# Side-chain swaps in a minibinder against glutamate racemase

The target was glutamate racemase from Pseudomonadota.

Target sequence: MLGMQRPTARLLAEAYTHDHIIWLATPASVVADRLFPQARQLGFKGCVHPVACHQWVDCIEQNRVAEIHVMLEDFVARHHDLFSRPNMKILYGCTHYPLLDRLLVKYLKTPCERIDPAITTAEALKLLLAQHDILRSGAKPSVRLLNGVAFQPSAVFA

Starting binder sequence: SPEEEAKRLMKRLNDLHMQWLKAQGYDKALAARLLAEMKAIVRELRKFPGVAKDRPFRVQANFIMN

All structures and binding outcomes described here were predicted by computation, and none was measured.

## Asp15→Ser, Arg55→His and Pro56→His

Given Asp15→Ser, Arg55→His and Pro56→His in the binder, the model expected greatly diminished binding, and the starting design was kept. On the target, Asp15 had hydrogen-bonded to Asn63, Arg55 had formed a salt bridge with Glu73, and Pro56 had rested against Ala66 and Val70. The variant could not be placed reliably, so its contacts were unknown, and no single swap could be blamed.

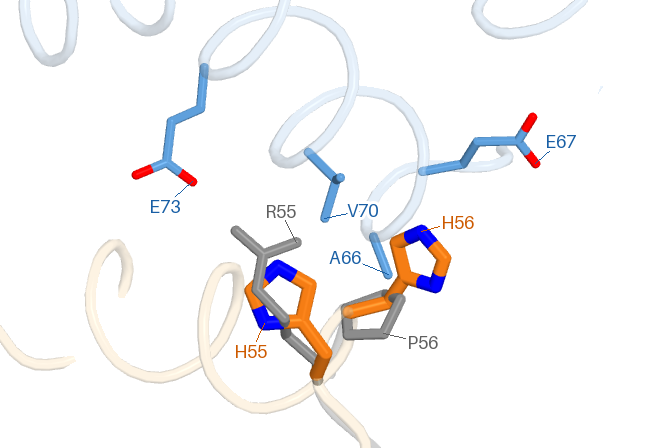
Pro56→His and Arg55→His are shown with old side chains in gray, new ones in orange, and the target's Ala66, Glu67, Val70 and Glu73 in blue. In every panel, a dashed line is a polar contact in that particular model; the text goes by what most predictions agree on, which may be fewer bonds.

## Gln24→Asn, Arg55→Tyr and Asn66→His

With the starting design as the baseline, Gln24→Asn, Arg55→Tyr and Asn66→His lowered predicted affinity. The binder's Gln24 had lain against the target's Arg102 and hydrogen-bonded to it, while its Asn66 had made no lasting contact. Asparagine has less reach than glutamine, and tyrosine lacks arginine's charge. Either difference could have mattered, but no dependable binding geometry emerged.

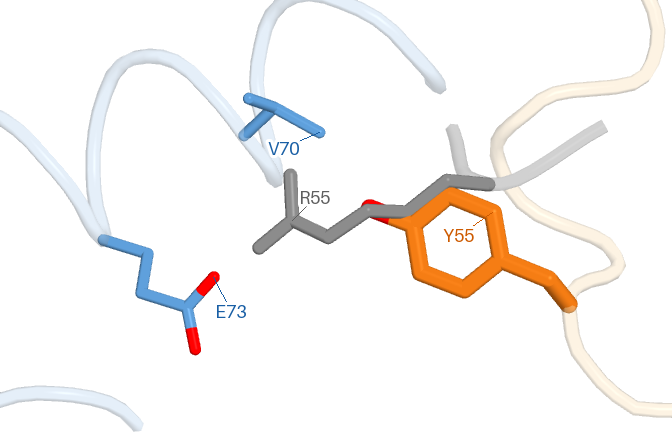
Arg55→Tyr is shown near the target's Val70 and Glu73, with the variant superimposed on the earlier design's pose.

## Val59→Ala

For the binder carrying Val59→Ala, the modelled association was strongly favored over that of the starting design, and this variant became the best design so far. Valine, in the binder's fourth helix, had pressed against the target's His69, whereas alanine only grazed His69, Val70 and Tyr107. The binder's Gln60 also lost contact with the target's Val65. Alanine suits helices well and may have let this one settle more comfortably, but the contacts alone did not explain so large a gain.

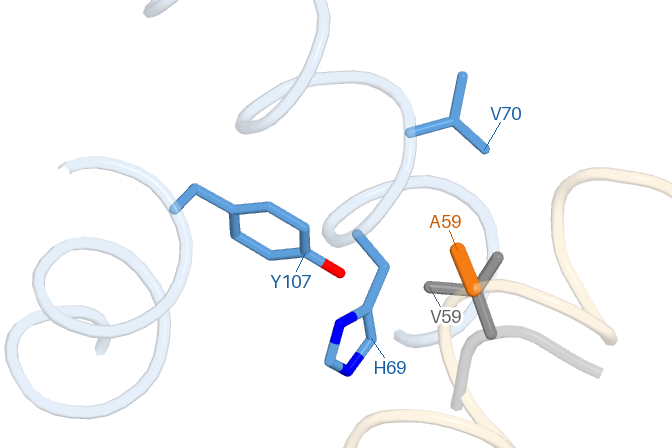
Val59→Ala is shown beside the target's His69, Val70 and Tyr107.

## Phe63→Tyr

The model suggested that Phe63→Tyr hindered recognition of the target, and phenylalanine was retained. Both rings lay against the target's His69, Leu103 and Lys106. The added hydroxyl found no hydrogen-bond partner on the target, which may have carried a cost in this setting, although the unchanged contacts offered no clear explanation.

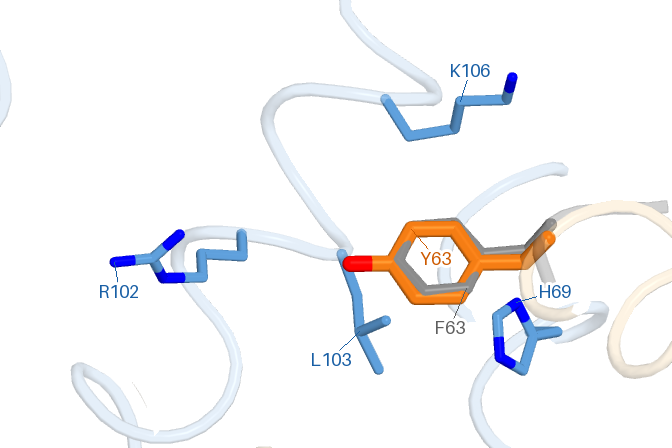
Phe63→Tyr is shown among the target's His69, Arg102, Leu103 and Lys106.

## Lys7→Glu

With Lys7→Glu in place, the target was predicted to be engaged about as well as by the best design so far, and the swap was not adopted. Neither residue at this position in the binder's first helix made steady contact with the target, which probably explained why reversing the charge mattered so little.

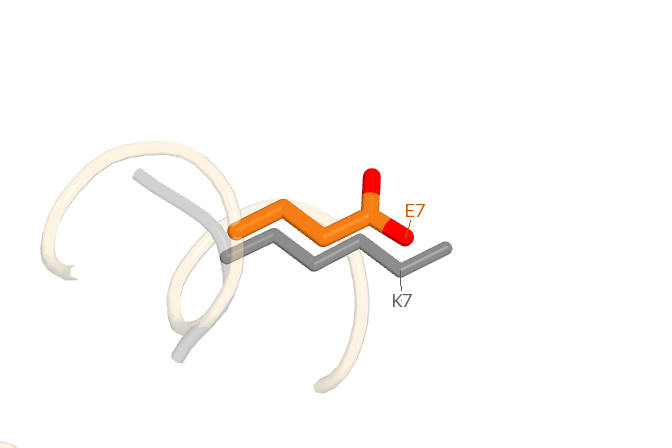
Lys7→Glu is shown with no target residue close enough to be drawn.

## Pro56→Leu

Given Pro56→Leu, the model expected binding to be sharply diminished, and the swap was discarded. The compact proline ring had fitted against Ala66 and Val70 on a target helix, and with leucine the binder had no well-defined placement. Both residues are nonpolar, so leucine's greater reach or the loss of proline's backbone constraint was a likelier cause than polarity.

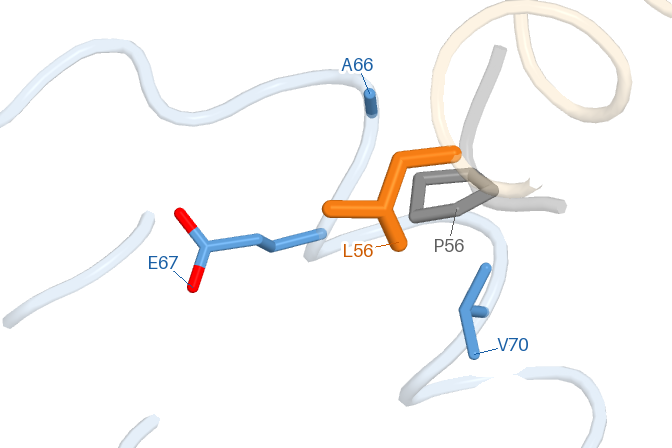
Pro56→Leu is shown facing the target's Ala66, Glu67 and Val70.

## Gln60→Phe

Relative to the best design so far, Gln60→Phe lowered computed affinity, so glutamine stayed. It had lain against the target's Ala66 and His69, whereas phenylalanine met Val65 and His69.

The effects spread to the binder's first helix. Leu13 reached the target's Val65, and Asn14 shifted from Val65 to Asn63, where its backbone made a hydrogen bond. Meanwhile, Asp15 lost its bond to Asn63, and His17 lost its packing against His69. The rigid ring seemed to have disturbed the fit beyond its own position.

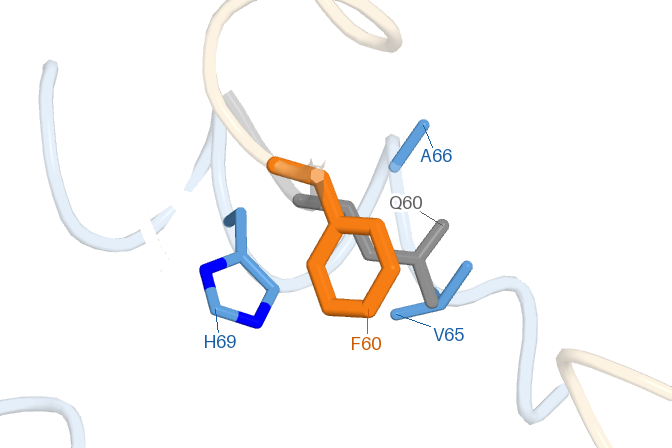
Gln60→Phe is shown beside the target's Val65, Ala66 and His69.

## Trp20→Gln, Arg55→Tyr and Gln60→Thr

For the binder carrying Trp20→Gln, Arg55→Tyr and Gln60→Thr, the predicted association was disfavored relative to the best design so far, and the swaps were dropped. Position 20 had no steady target contact before or after, and Thr60 kept glutamine's partners.

In the best design so far, Arg55 lay against the target's Val70 and formed salt bridges with Glu73 and Asp74. Tyrosine kept the Val70 contact and hydrogen-bonded to Glu73, but could not pair charges. That loss plausibly outweighed new contacts along the binder's first helix, although this variant did not isolate it.

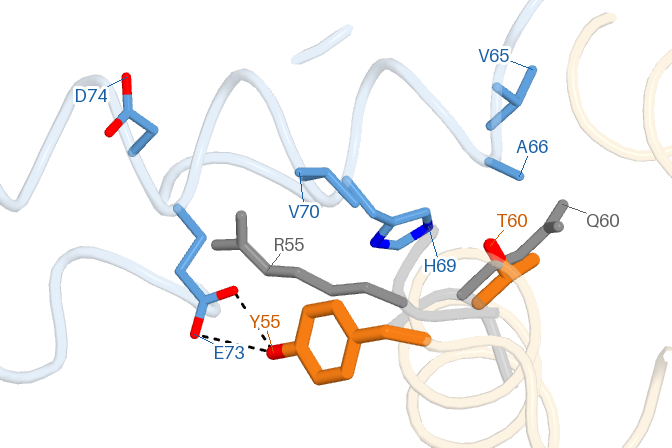
Arg55→Tyr and Gln60→Thr are shown with the target's Val65, Ala66, His69, Val70, Glu73 and Asp74.

## Gln24→His

The model suggested that Gln24→His enhanced recognition, and the swap joined Ala59 in the best design so far. Histidine, in the loop after the binder's first helix, gave up glutamine's hydrogen bond to the target's Arg102 but still lay against it. The binder's Trp20 and Phe63 now touched Arg102 as well. Aromatic rings pack well against arginine, and this cluster may have been worth more than the lost bond.

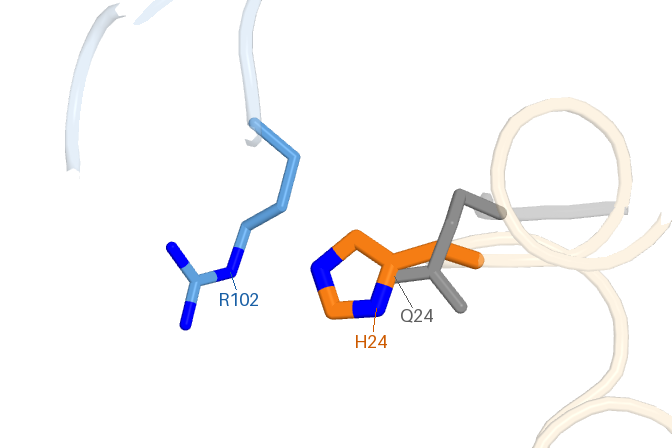
Gln24→His is shown next to the target's Arg102.

## Ala59→Val, Gln60→Met and Phe63→Tyr

With Ala59→Val, Gln60→Met and Phe63→Tyr in place, the target was engaged in the model about as well as by the best design so far, which was retained. On the target, Val59 made fuller contact with His69, Val70 and Tyr107, Met60 added Val65, and Tyr63 lost Arg102. The binder's Asn14 gained hydrogen bonds to the target backbone, and its His17 exchanged packing against His69 for a hydrogen bond. Valine's return brought no net penalty here, so position 59 did not appear to demand alanine in every setting.

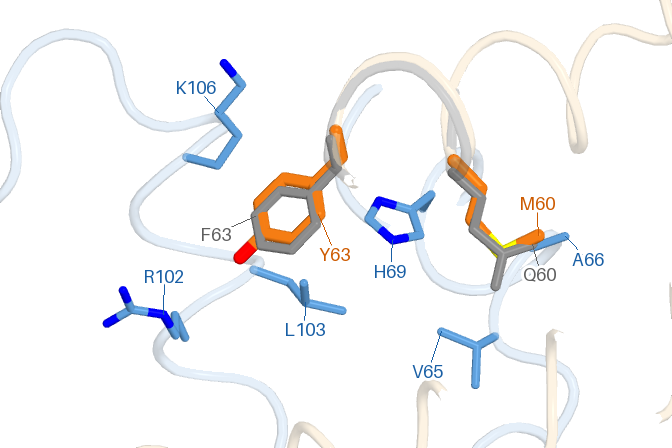
Phe63→Tyr and Gln60→Met are shown with the target's Val65, Ala66, His69, Arg102, Leu103 and Lys106.

## Phe63→Tyr in the His24 background

Given Phe63→Tyr alone in the binder that now carried His24, the model expected essentially unaltered binding, and Phe63 stayed. Tyrosine kept the target's His69, Leu103 and Lys106 but lost Arg102, while the binder's Lys22 gained contact with the target's Leu99. The same swap had been unfavorable alongside Gln24, so its cost apparently depended on the surrounding design.

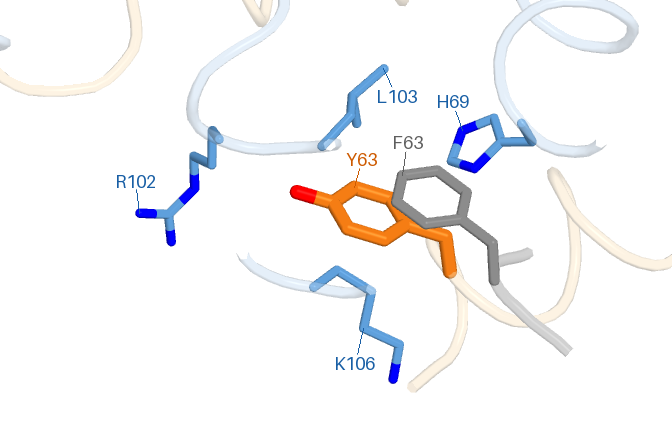
Phe63→Tyr is shown in this background with the target's His69, Arg102, Leu103 and Lys106.

## Asp15→Tyr, Ala59→Leu and Phe63→Tyr

Against the best design so far, Asp15→Tyr, Ala59→Leu and Phe63→Tyr kept predicted affinity near baseline, and none was carried forward. Tyr15 only brushed the target's Asn63, to which aspartate had hydrogen-bonded, and Tyr63 again lost Arg102. Leu59 settled against the target's His69, Val70 and Glu73, while the binder's Met18 and Lys22 gained contact with Val65 and Leu99, respectively. The added packing may have offset the losses, or each change may have mattered little.

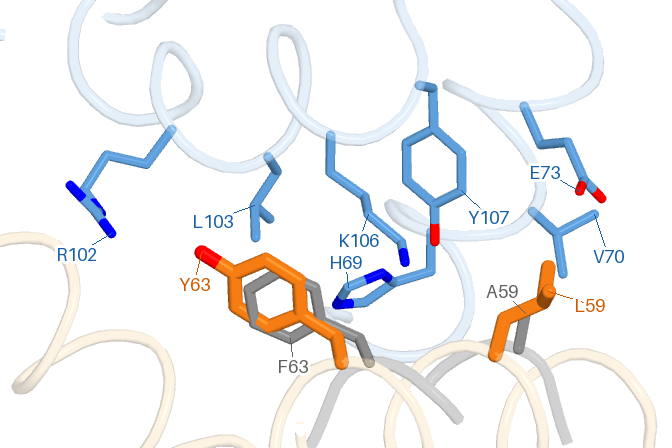
Phe63→Tyr and Ala59→Leu are shown with the target's His69, Val70, Glu73, Arg102, Leu103, Lys106 and Tyr107.

## Arg55→Leu

For the binder carrying Arg55→Leu, the computed association was strongly disfavored relative to the best design so far, and arginine was kept. Leucine lost the salt bridges to the target's Glu73 and Asp74 and scarcely reached Val70. Arginine offers both a long hydrocarbon stem and a positive tip, and this isolated swap suggested that the combination suited a site where a nonpolar residue adjoins acidic ones.

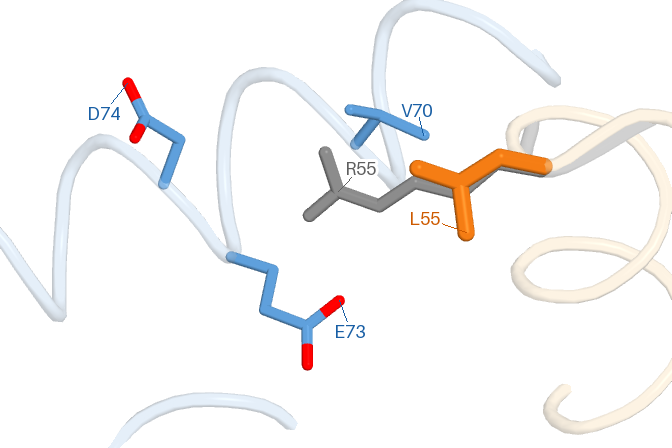
Arg55→Leu is shown facing the target's Val70, Glu73 and Asp74.

## Lys22→Leu, Ala59→Tyr and Gln60→Phe

The model suggested that Lys22→Leu, Ala59→Tyr and Gln60→Phe severely hindered recognition, and all were discarded. The binder's Lys22 and Ala59 had touched the target only lightly, while Gln60 had rested on its Ala66 and His69. Neighboring aromatic rings may have crowded that target helix, and Phe60 had already been unfavorable alone. Without a trustworthy model of the complex, however, crowding remained a conjecture.

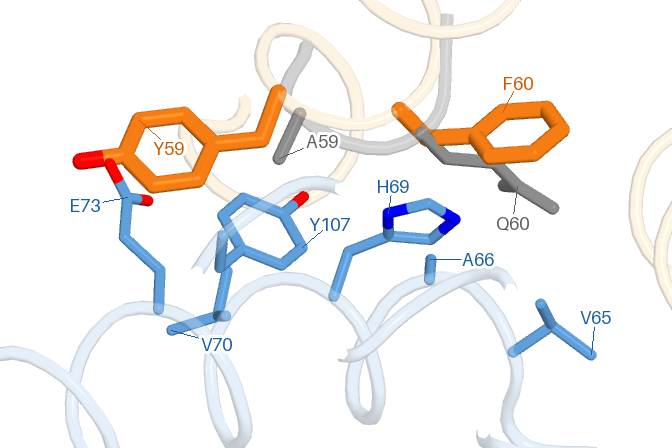
Gln60→Phe and Ala59→Tyr are shown superimposed on the earlier design's pose, near the target's Val65, Ala66, His69, Val70, Glu73 and Tyr107.

## His17→Gln, Ile41→Thr and Pro56→Ala

With His17→Gln, Ile41→Thr and Pro56→Ala in place, the target was predicted to be engaged better than by the best design so far, and all were carried forward. Gln17 kept contact with the target's Val65 and hydrogen-bonded to His69, against which histidine had simply packed. Ala56 kept the target's Ala66 but lost Val70, and position 41, in the binder's second helix, stayed clear of the target.

The binder's Asn14 also gained a hydrogen bond to the backbone of Ala66, and its Met18 reached Val65. A better-seated first helix was a plausible explanation, but no swap could be credited individually.

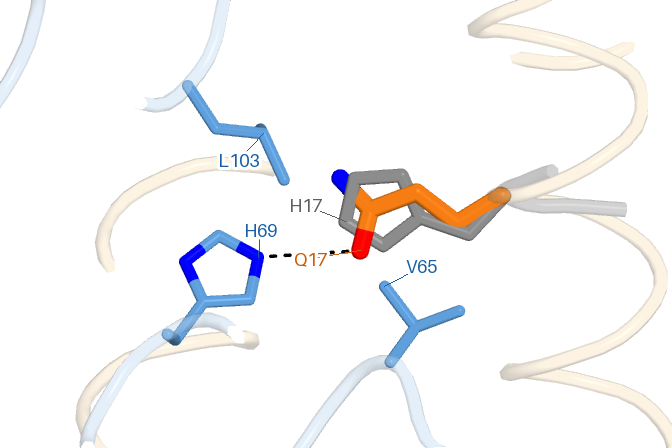
His17→Gln is shown with the target's Val65, His69 and Leu103.

## Arg55→Asn, Ala56→Met and Ala59→Asn

Given Arg55→Asn, Ala56→Met and Ala59→Asn, the model expected much diminished binding, and the variant was set aside. Met56 spread over the target's Ala66, Glu67 and Val70, and Asn59 hydrogen-bonded to Glu73. However, Asn55 retained none of arginine's contacts, and the binder's Asn14 lost its bond to the target backbone. The result echoed the isolated losses with Leu55 and Leu56, so both the missing charge and the added bulk may have contributed.

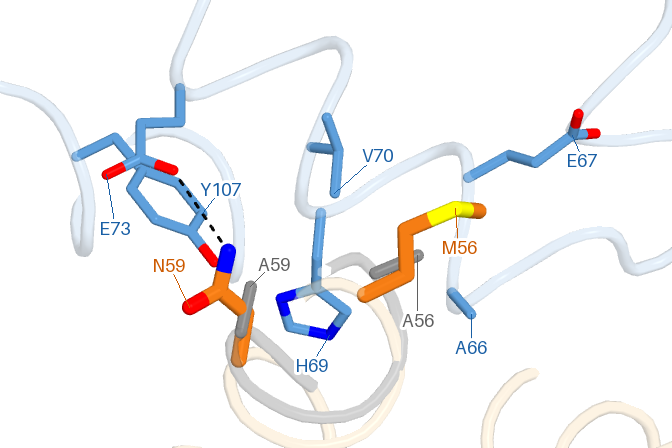
Ala56→Met and Ala59→Asn are shown with the target's Ala66, Glu67, His69, Val70, Glu73 and Tyr107.

## Leu21→Phe

Compared with the best design so far, Leu21→Phe steeply lowered predicted affinity, and leucine was retained. Both side chains met the target's Leu99 and Leu103, but with phenylalanine the binder's Asn14 lost its bond to the Ala66 backbone and its Met18 left Val65. The larger, flat ring may have displaced the first helix, so matching a nonpolar patch seemed to require shape as well as hydrophobicity.

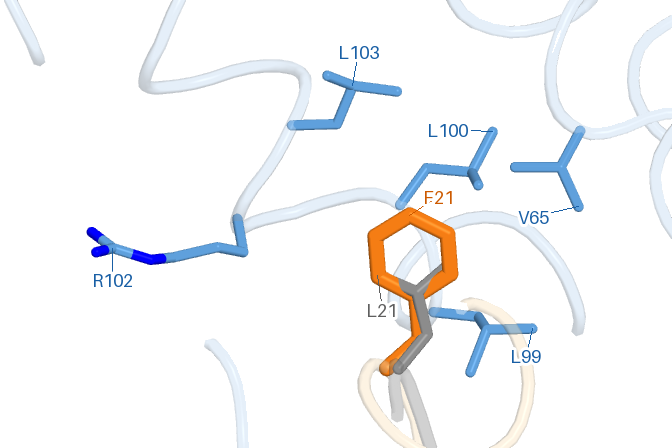
Leu21→Phe is shown among the target's Val65, Leu99, Leu100, Arg102 and Leu103.

## The final design and what the target favored

The best design overall carried His17→Gln, Gln24→His, Ile41→Thr, Pro56→Ala and Val59→Ala. It was predicted to bind far better than the starting design, through a confidently modelled interface.

Final binder sequence: SPEEEAKRLMKRLNDLQMQWLKAHGYDKALAARLLAEMKATVRELRKFPGVAKDRAFRAQANFIMN

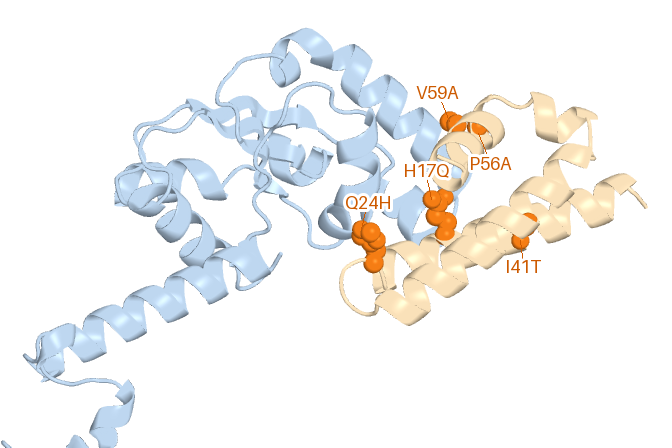
The final complex is shown with the target in pale blue, the binder in pale orange, and side chains that differ from the start as orange spheres.

Along the binder's first helix, the predictions favored leucine at position 21 against the target's Leu99 and Leu103, with Met18 covering Ile60, Asn63, Val65 and Leu99. The binder's polar Asn14, Asp15 and Gln17 hydrogen-bonded to the target's Ala66 backbone, Asn63 and His69, respectively, although the Asp15 bond was dispensable in one combination. Around the target's Arg102, the favored arrangement was an aromatic cluster of Trp20, His24 and Phe63.

Along the fourth helix, the predictions favored arginine at position 55 for the target's Glu73 and Asp74, and a compact residue at 56 against Ala66. Alanine served best at binder position 59, though valine and leucine were tolerated in combinations. Position 60 suited a flexible side chain such as glutamine against the target's Ala66 and His69, and position 63 suited phenylalanine, which tyrosine at best matched.

The predictions argued against removing the positive charge at binder position 55, adding bulk at 56, or placing phenylalanine at 21 or 60. On this surface, fit and charge pairing appeared to count for more than added contact.